# Remodelling a nanobody paratope against a PqqD family protein

## The site and the starting design

The most distinctive residue of this site was an asparagine in the short loop between a strand and a helix of the target, where two binder loops converged on one polar residue among largely nonpolar neighbours. The target was a PqqD family protein from Rhodobacterales, possibly one domain of a longer chain; the family is best known for its role in making the redox cofactor PQQ.

Target sequence: MKEDIMRYERSANMMVAEMDGDLVMMDIDQGSYFAINPVGGHLWQQLETPQTLAGLVESVTKAFATDDASQVKTDVEGFLADMAHNNLIREIRA

The binder was a nanobody, numbered sequentially along the chain shown.

Starting nanobody: QVQLQESGGGLVQAGGSLRLSCAASGTISSLSTMGWYRQAPGKEREFVATIAYGGTANYADSVKGRFTISRDNAKNTVYLQMNSLKPEDTAVYYCAVTRALRPINGGDYAYWGQGTQVTVSS

Folding the sequences together gives this model.
Amino acid sequence: MKEDIMRYERSANMMVAEMDGDLVMMDIDQGSYFAINPVGGHLWQQLETPQTLAGLVESVTKAFATDDASQVKTDVEGFLADMAHNNLIREIRA
Amino acid sequence: QVQLQESGGGLVQAGGSLRLSCAASGTISSLSTMGWYRQAPGKEREFVATIAYGGTANYADSVKGRFTISRDNAKNTVYLQMNSLKPEDTAVYYCAVTRALRPINGGDYAYWGQGTQVTVSS
């Protein structure tokens, strides 16, 4: 069985500023603003290069010491869906 | 939507202890961060402590070693145990929840509670 490996990559040009211990990101092209917490910031940083879902889940689990990888996977899927809905990332195959 | 309700504030003498609680309603993602901020009269709101879903905590230097943040994910509740309280700790303490990603619509940057007063007498 042959499967394409789905990856996610940034698709927006964002400016980042710090506010009250969180990050604020602005989509320069659309003028949209987003609040991003430290976990979201970590995920955005990982997406400097294309990443698989599994890679992102592993990265969050290690960085934030969570024991519930299944719940983290579900929540990362939601985060990626939110990012894609806002045109911040896109899916690619490699 | 998340609604936050703080409790546990009050008046205490210097050297005393208080425990703040903040209950959140609604769905809290494992990617969320919960925390406490405070604002004294005439001062800007300042960071106190945050805790990630998995328990990783961060503290402002001014409270390290005296305050302990914890969370109960089954109850969507965060706690702040405040020991060795000083008059400088007098402030309104606000609970906050920040999501991994949230579009900002006119100040929807984070969900905030209404605040609870902590007063430390000398």
């Amino acid at each position: 069985m042959k499967e394409d490996i789905m990856r996610y990559e940034r698709s927006a040009n964002m400016m980042v500023a710090e506010m009250d211990g969180d990050l604020v990101m602005m989509d320069i092209d659309q003028g949209s603003y987003f609040a991003i917490n430290p976990v979201g910031g970590h995920l955005w940083q990982q997406l400097e290069t294309p990443q698989t879902l599994a890679g992102l889940v592993e990265s969050v689990t290690k960085a934030f010491a969570t024991d519930d990888a299944s719940q983290v996977k579900t929540d990362v899927e939601g985060f990626l869906a939110d990012m894609a809905h806002n045109n911040l990332i896109r899916e690619i195959r490699a | 939507q998340v609604q936050l309700q703080e409790s546990g504030g009050g008046l205490v003498q210097a050297g005393g202890s208080l425990r703040l609680s903040c209950a959140a309603s609604g769905t809290i993602s494992s990617l969320s961060t919960m925390g406490w901020y405070r604002q004294a009269p005439g001062k800007e709101r300042e960071f106190v402590a945050t805790i990630a879903y998995g328990g990783t905590a961060n503290y402002a230097d001014s409270v390290k070693g005296r305050f302990t943040i914890s969370r109960d994910n089954a109850k969507n509740t965060v706690y702040l145990q405040m020991n060795s309280l000083k008059p400088e700790d007098t402030a309104v303490y606000y609970c906050a929840v920040t999501r991994a990603l949230r579009p900002i619509n006119g100040g929807d940057y984070a969900y905030w509670g209404q605040g609870t007063q902590v007063t430390v007498s000398s």

All structures here were modelled, and whether each change helped or hurt binding was likewise computed, never tested by experiment.

The asparagine was target N37. In the starting model, the backbones of binder L31 in CDR1 and T98, R99 and A100 in CDR3 hydrogen-bonded to it. L31 and L101 filled the nonpolar surface around target V39, V76, F79 and M83, while I104 paired with the target strand at Y33. Each round below was built on the current lead, the best design up to that point.

## CDR1 beside D75

Round 1 made the change S29A in CDR1. The variant was inferior by the score, so the starting design remained the current lead. S29 had made only slight contact with target D75, and A29 was not placed reliably. Losing a polar hydroxyl near an acidic residue may have contributed, but so slight a contact explains little.

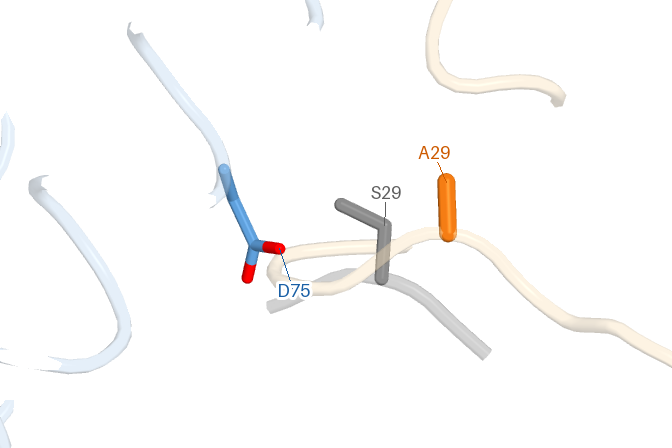
S29A in CDR1, laid onto the earlier design's pose, with the old side chain in gray, the new one in orange and target residue D75 in blue. Dashes in these pictures mark polar contacts in a single prediction; only those that persist from model to model count as bonds in the text.

Round 2 combined S30T in CDR1 with G106S in CDR3. The pair was superior by the score and became the current lead. T30 kept both hydrogen bonds of S30 to target D75, one from its backbone and one from its side chain, and added contact with Q71. S106, like G106, had no lasting contact. Elsewhere, T33 reached P38 and A52 reached F64, while R99 lost its backbone-to-backbone bond with N37. The extra methyl group of threonine may have helped, but the two changes were never separated.

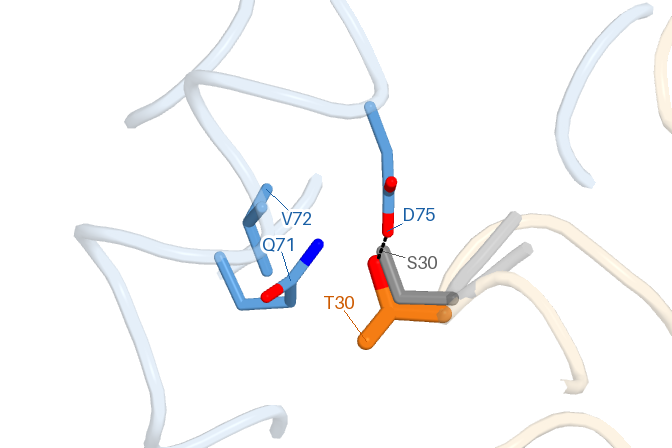
S30T in CDR1, with target residues Q71, V72 and D75.

## The CDR3 arm along the F34 strand

Round 3 made the change P103R in CDR3. The modelled interface improved, and the variant became the current lead. P103 had only rested against target F34. R103 kept that contact and hydrogen-bonded to S32 and N86. Its neighbour R102 gained a salt bridge with D22 and contact with A35, although T33 let go of P38. A long, polar side chain probably suited this mixed surface better than proline.

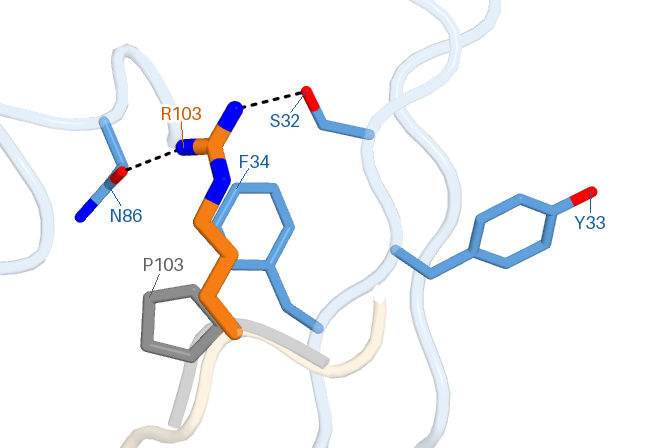
P103R in CDR3, with target residues S32, Y33, F34 and N86.

Round 4 combined Y53F in CDR2 with R102N in CDR3. The prediction called the pair harmless, with no clear difference, and the current lead stayed. The slight contact of residue 53 moved from target F64 to T66. N102 gave up the salt bridge with D22 but kept the backbone pairing with A35, and its side chain added a hydrogen bond to the A35 backbone. That new polar contact may have offset the lost charge pairing.

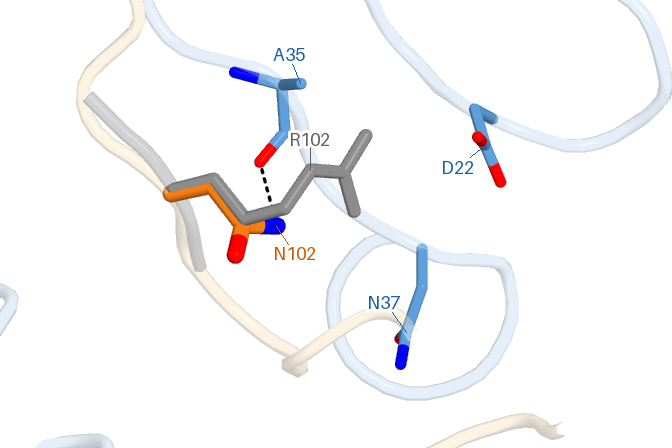
R102N in CDR3, with target residues D22, A35 and N37.

## CDR2 over F64

Round 5 combined A52G with G54R, both in CDR2. The pair was predicted to be strongly harmful and was set aside. A52 had packed against target F64, and G52 held nothing lasting. G54 had paired backbone to backbone with F64; R54 lost that bond and lay against F64 and A65 instead. T30 also lost Q71. A bulky, charged side chain was probably a poor exchange for a compact backbone contact, though the share of each change is unknown.

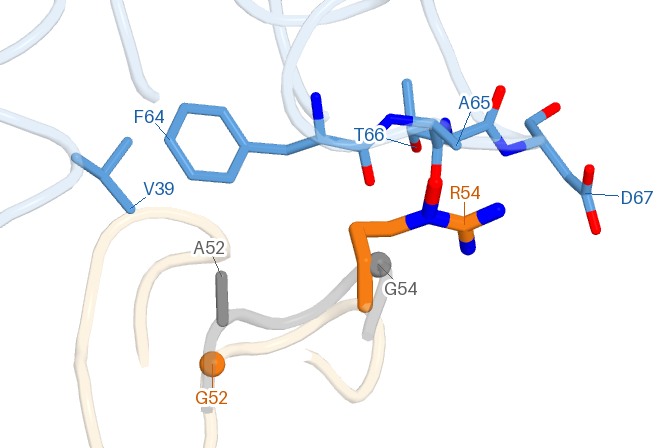
G54R and A52G in CDR2, with target residues V39, F64, A65, T66 and D67.

Round 6 combined L31F in CDR1 with Y53I in CDR2. The modelled interface deteriorated markedly, and the current lead stayed. Yet both new side chains gained contact: F31 kept the partners of L31 and added target G40 and L43, and I53 settled on F64. The losses lay elsewhere, as the backbones of T98 and R99 no longer bonded to N37 and T30 exchanged Q71 for packing on D75. The greater bulk of phenylalanine may have disturbed these neighbours, but the pairing leaves this open.

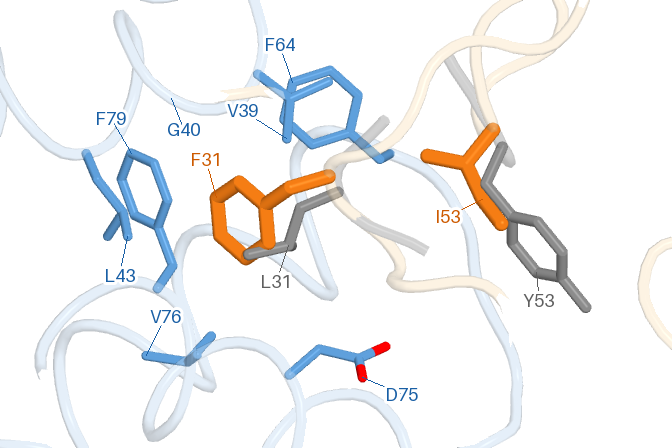
L31F in CDR1 and Y53I in CDR2, with target residues V39, G40, L43, F64, D75, V76 and F79.

## CDR3 between N37 and D22

Round 7 made the change A100L in CDR3. It came out far behind in the prediction and was not kept. A100 had paired backbone to backbone with target N37 while its small side chain met F79. L100 could not be placed with confidence, so its own contacts cannot be read. The likeliest difficulty was size.

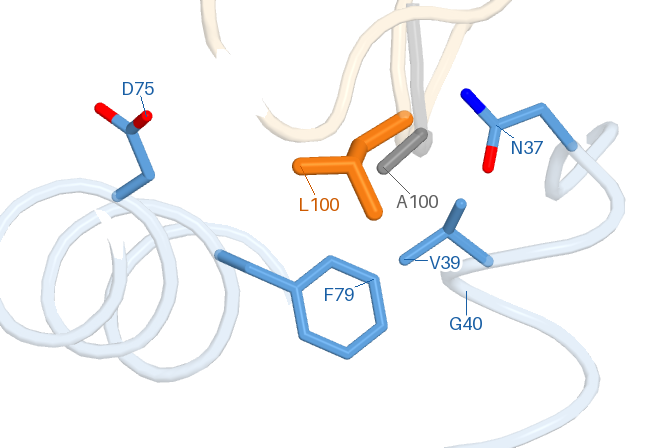
A100L in CDR3, with target residues N37, V39, G40, D75 and F79.

Round 8 made the change R99E in CDR3. The reversal of charge was predicted to be harmless, neither better nor worse, and the current lead stayed. E99 kept the backbone hydrogen bond to target N37 and restored the backbone-to-backbone one. Against this, A52 lost F64, L101 lost I36 and R102 lost its salt bridge with D22. The restored bond may have balanced those losses.

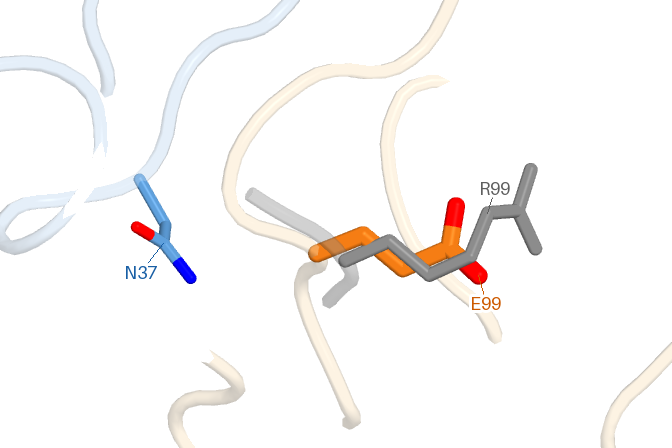
R99E in CDR3, with target residue N37.

Round 9 made the change A100R in CDR3. The variant was far inferior by the score, and the current lead was unchanged. The contacts of A100 with target N37 and F79 were again at stake, and R100, like L100, had no dependable position. Since a nonpolar and a charged side chain both fared badly, bulk is a likelier cause than charge alone.

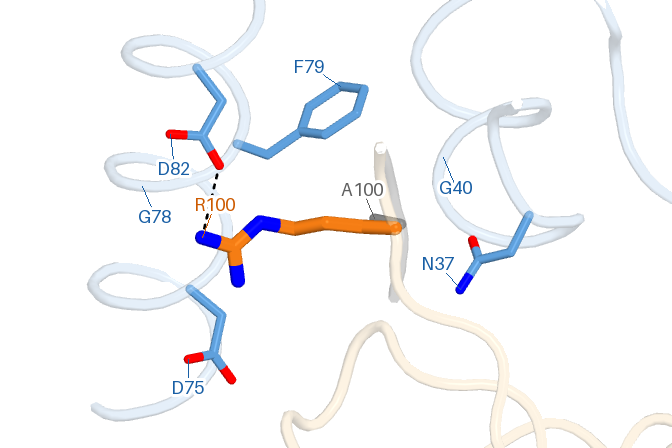
A100R in CDR3, with target residues N37, G40, D75, G78, F79 and D82.

Round 10 made the change R102L in CDR3. It was predicted to be harmful and was not adopted. L102 kept the backbone pairing with target A35 but lost the salt bridge with D22 and the side-chain contact with A35. R99 regained its backbone-to-backbone bond with N37, evidently without enough compensation. A nonpolar side chain cannot pair with an acidic residue, which probably counted against leucine here.

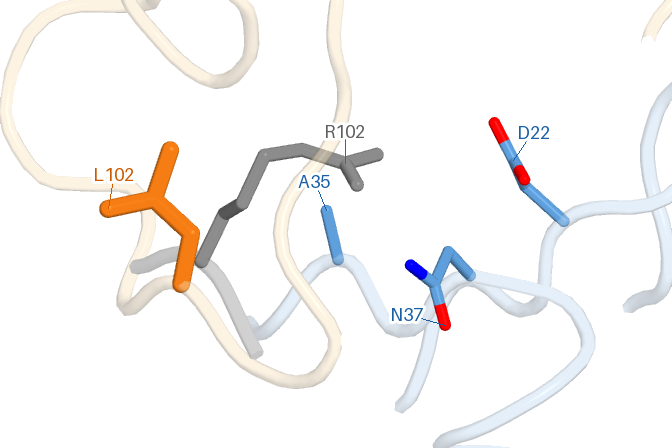
R102L in CDR3, with target residues D22, A35 and N37.

## The nonpolar centre and its rim

Round 11 combined T33Y in CDR1 with L101H in CDR3. The pair came out far behind in the prediction, leaving the current lead in place. Y33 turned slight contacts with target N37, P38 and V39 into firmer ones. H101 still met F34, F79, D82 and M83 but lost I36 and L88, and A52 lost F64. Histidine, being more polar than leucine, was probably less suited to this greasy pocket, although T33Y may also have contributed.

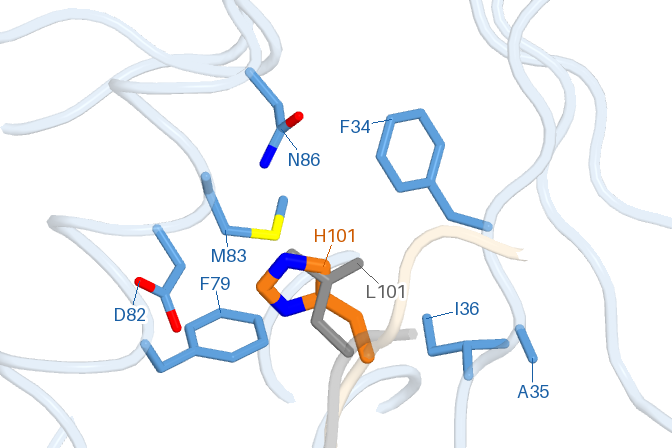
L101H in CDR3, with target residues F34, A35, I36, F79, D82, M83 and N86.

Round 12 made the change L31K in CDR1. The modelled interface deteriorated, and the variant was dropped. The whole pose shifted. K31 lost the backbone bond to target N37 and the contacts with D75, V76 and F79, keeping V39 and adding F64. T27 and I28 took over hydrogen bonding to D75, while T30 lost its contacts with D75 and Q71. A charged side chain probably fitted poorly where leucine had sat among nonpolar residues.

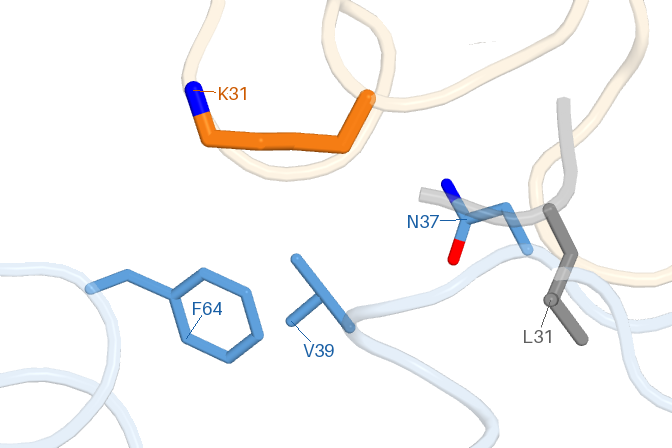
L31K in CDR1, with the old binder laid onto the new pose and target residues N37, V39 and F64.

Round 13 made the change S32R in CDR1. It was predicted to be strongly harmful, so the current lead stayed. S32 and R32 alike made only slight contact with target N37, and nothing else of note changed. The contacts therefore do not explain the result.

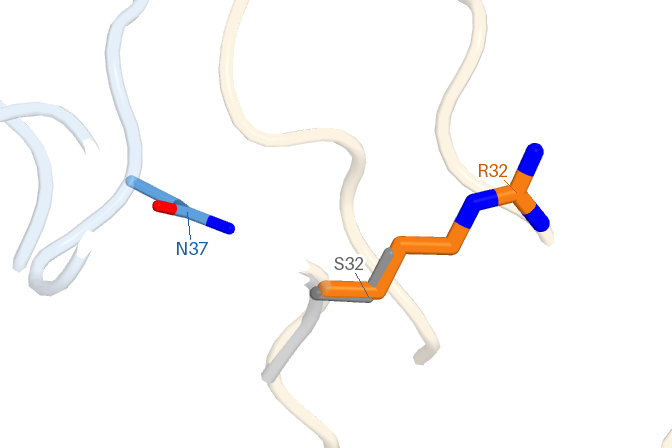
S32R in CDR1, with target residue N37.

## From N37 to the T66 loop

Round 14 made the change R99H in CDR3. The variant was inferior by the score and was not carried forward. H99 kept the backbone hydrogen bond to target N37, and T33 regained P38, but R102 lost both its salt bridge with D22 and its contact with A35. Unlike E99, H99 did not restore the second backbone bond to N37, which may be why it fared worse.

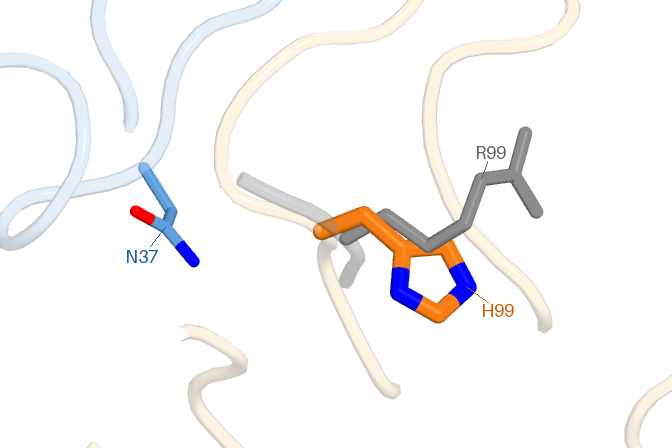
R99H in CDR3, with target residue N37.

Round 15 made the change Y53H in CDR2. It was predicted to be harmless, level with the current lead, which stayed. The slight touch of Y53 on target F64 became an equally slight touch of H53 on T66. With so little contact on either side, the side chain probably had little influence.

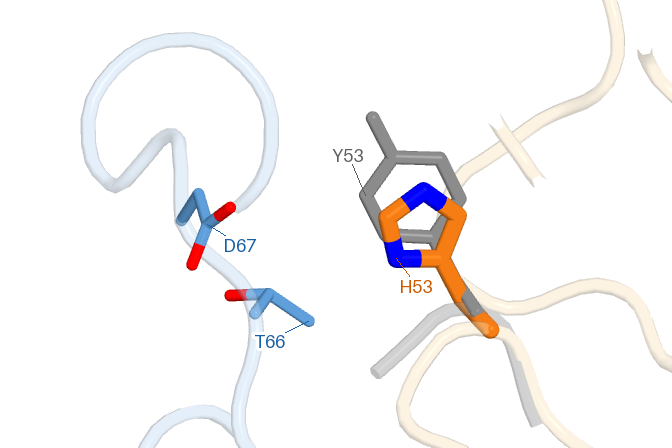
Y53H in CDR2, with target residues T66 and D67.

Round 16 made the change T30H in CDR1. The variant came out neither ahead nor behind in the prediction, and the current lead was retained. H30 kept the backbone hydrogen bond to target D75 and the contact with Q71, lost the side-chain bond to D75, and gained T66 and V72. The wider contact of a larger side chain may have paid for the missing bond.

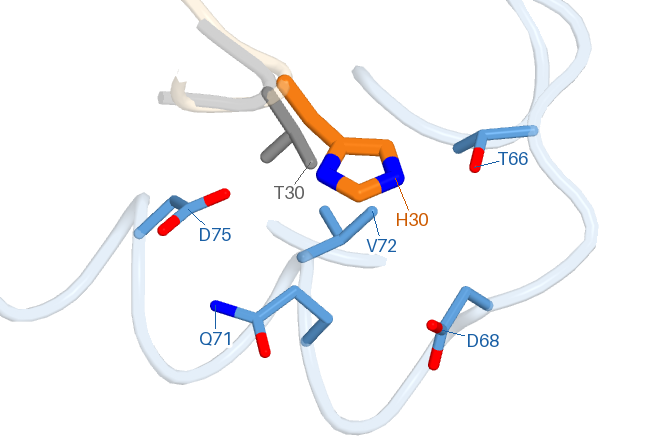
T30H in CDR1, with target residues T66, D68, Q71, V72 and D75.

## The leucine pair and the CDR2 edge

Round 17 combined L31Y in CDR1 with L101Y in CDR3. The pair was predicted to be severely harmful and was rejected. The two leucines had covered much of the nonpolar surface, from target V39 and V76 to F79 and M83, and neither tyrosine was placed reliably. Added bulk and a polar hydroxyl may both have been unwelcome there, but the changes cannot be judged singly.

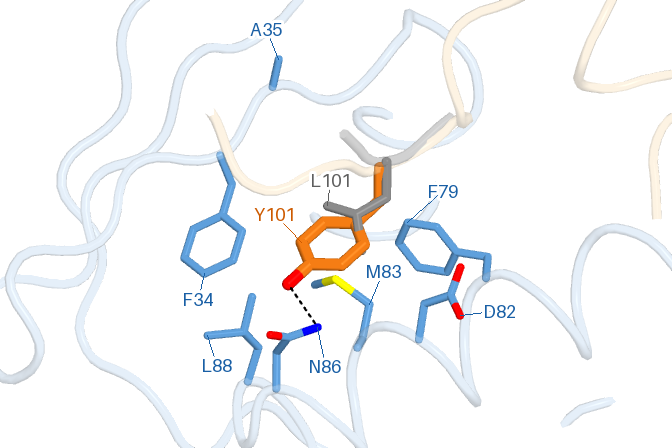
L101Y in CDR3, with target residues F34, A35, F79, D82, M83, N86 and L88.

Round 18 made the change N58Y in CDR2. The variant came out ahead in the prediction and became the current lead. N58 had only grazed target P38, whereas Y58 packed firmly against it, and N105 in CDR3 gained contact with S32. An aromatic ring commonly packs well on proline, which probably favoured tyrosine.

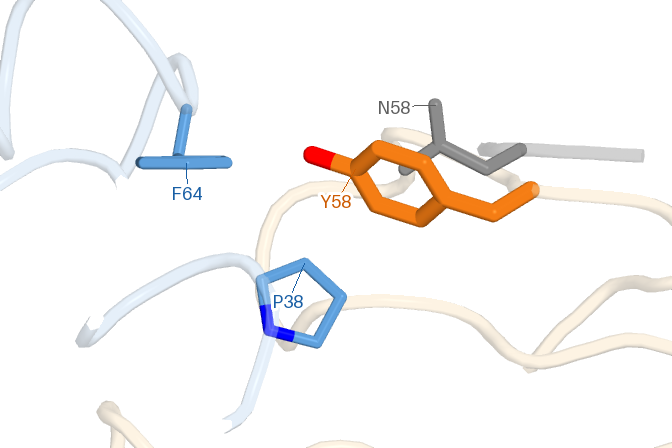
N58Y in CDR2, with target residues P38 and F64.

## The final complex

The best design overall was the product of round 18, carrying S30T, N58Y, P103R and G106S. It was predicted to be far superior to the starting design, and its interface was modelled with confidence.

Final nanobody: QVQLQESGGGLVQAGGSLRLSCAASGTISTLSTMGWYRQAPGKEREFVATIAYGGTAYYADSVKGRFTISRDNAKNTVYLQMNSLKPEDTAVYYCAVTRALRRINSGDYAYWGQGTQVTVSS

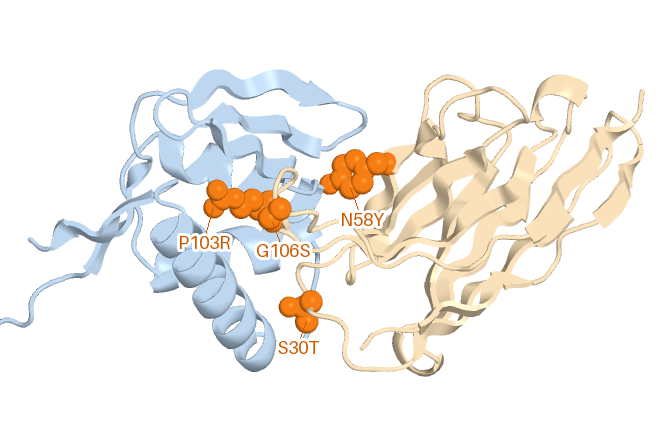
The whole final complex, with the target in pale blue, the binder in pale orange and the side chains that differ from the start as orange spheres.

## What this target wants from a binder

The predictions favoured a nonpolar centre held by leucine at binder positions 31 and 101. Lysine at 31 was harmful by itself; the aromatic replacements at 31, and histidine or tyrosine at 101, failed only in combinations, so the case against them is less certain. Position 100 called for a small residue beside target N37 and F79, since both leucine and arginine fared far worse than alanine.

Around that centre, polar chemistry suited the CDR3 arm. Arginine at 103 reached target S32 and N86 while still covering F34. At 102, arginine could pair with D22; asparagine was tolerated alongside Y53F, but leucine was not. Position 99 accepted glutamate but not histidine, so its backbone bond to N37 was not the whole story.

In CDR1, threonine or histidine served at 30 near target D75 and Q71, although the gain from S30T was never separated from G106S. S29 and S32 were best left alone, for reasons the contacts barely reveal. In CDR2, tyrosine at 58 suited target P38, and position 53 tolerated histidine, as well as phenylalanine alongside R102N. The compact A52 and G54 beside F64 were better not changed together. Above all, the predictions warned against judging a change by added contact alone: L31F with Y53I touched more of the target, yet weakened the modelled bonding to N37.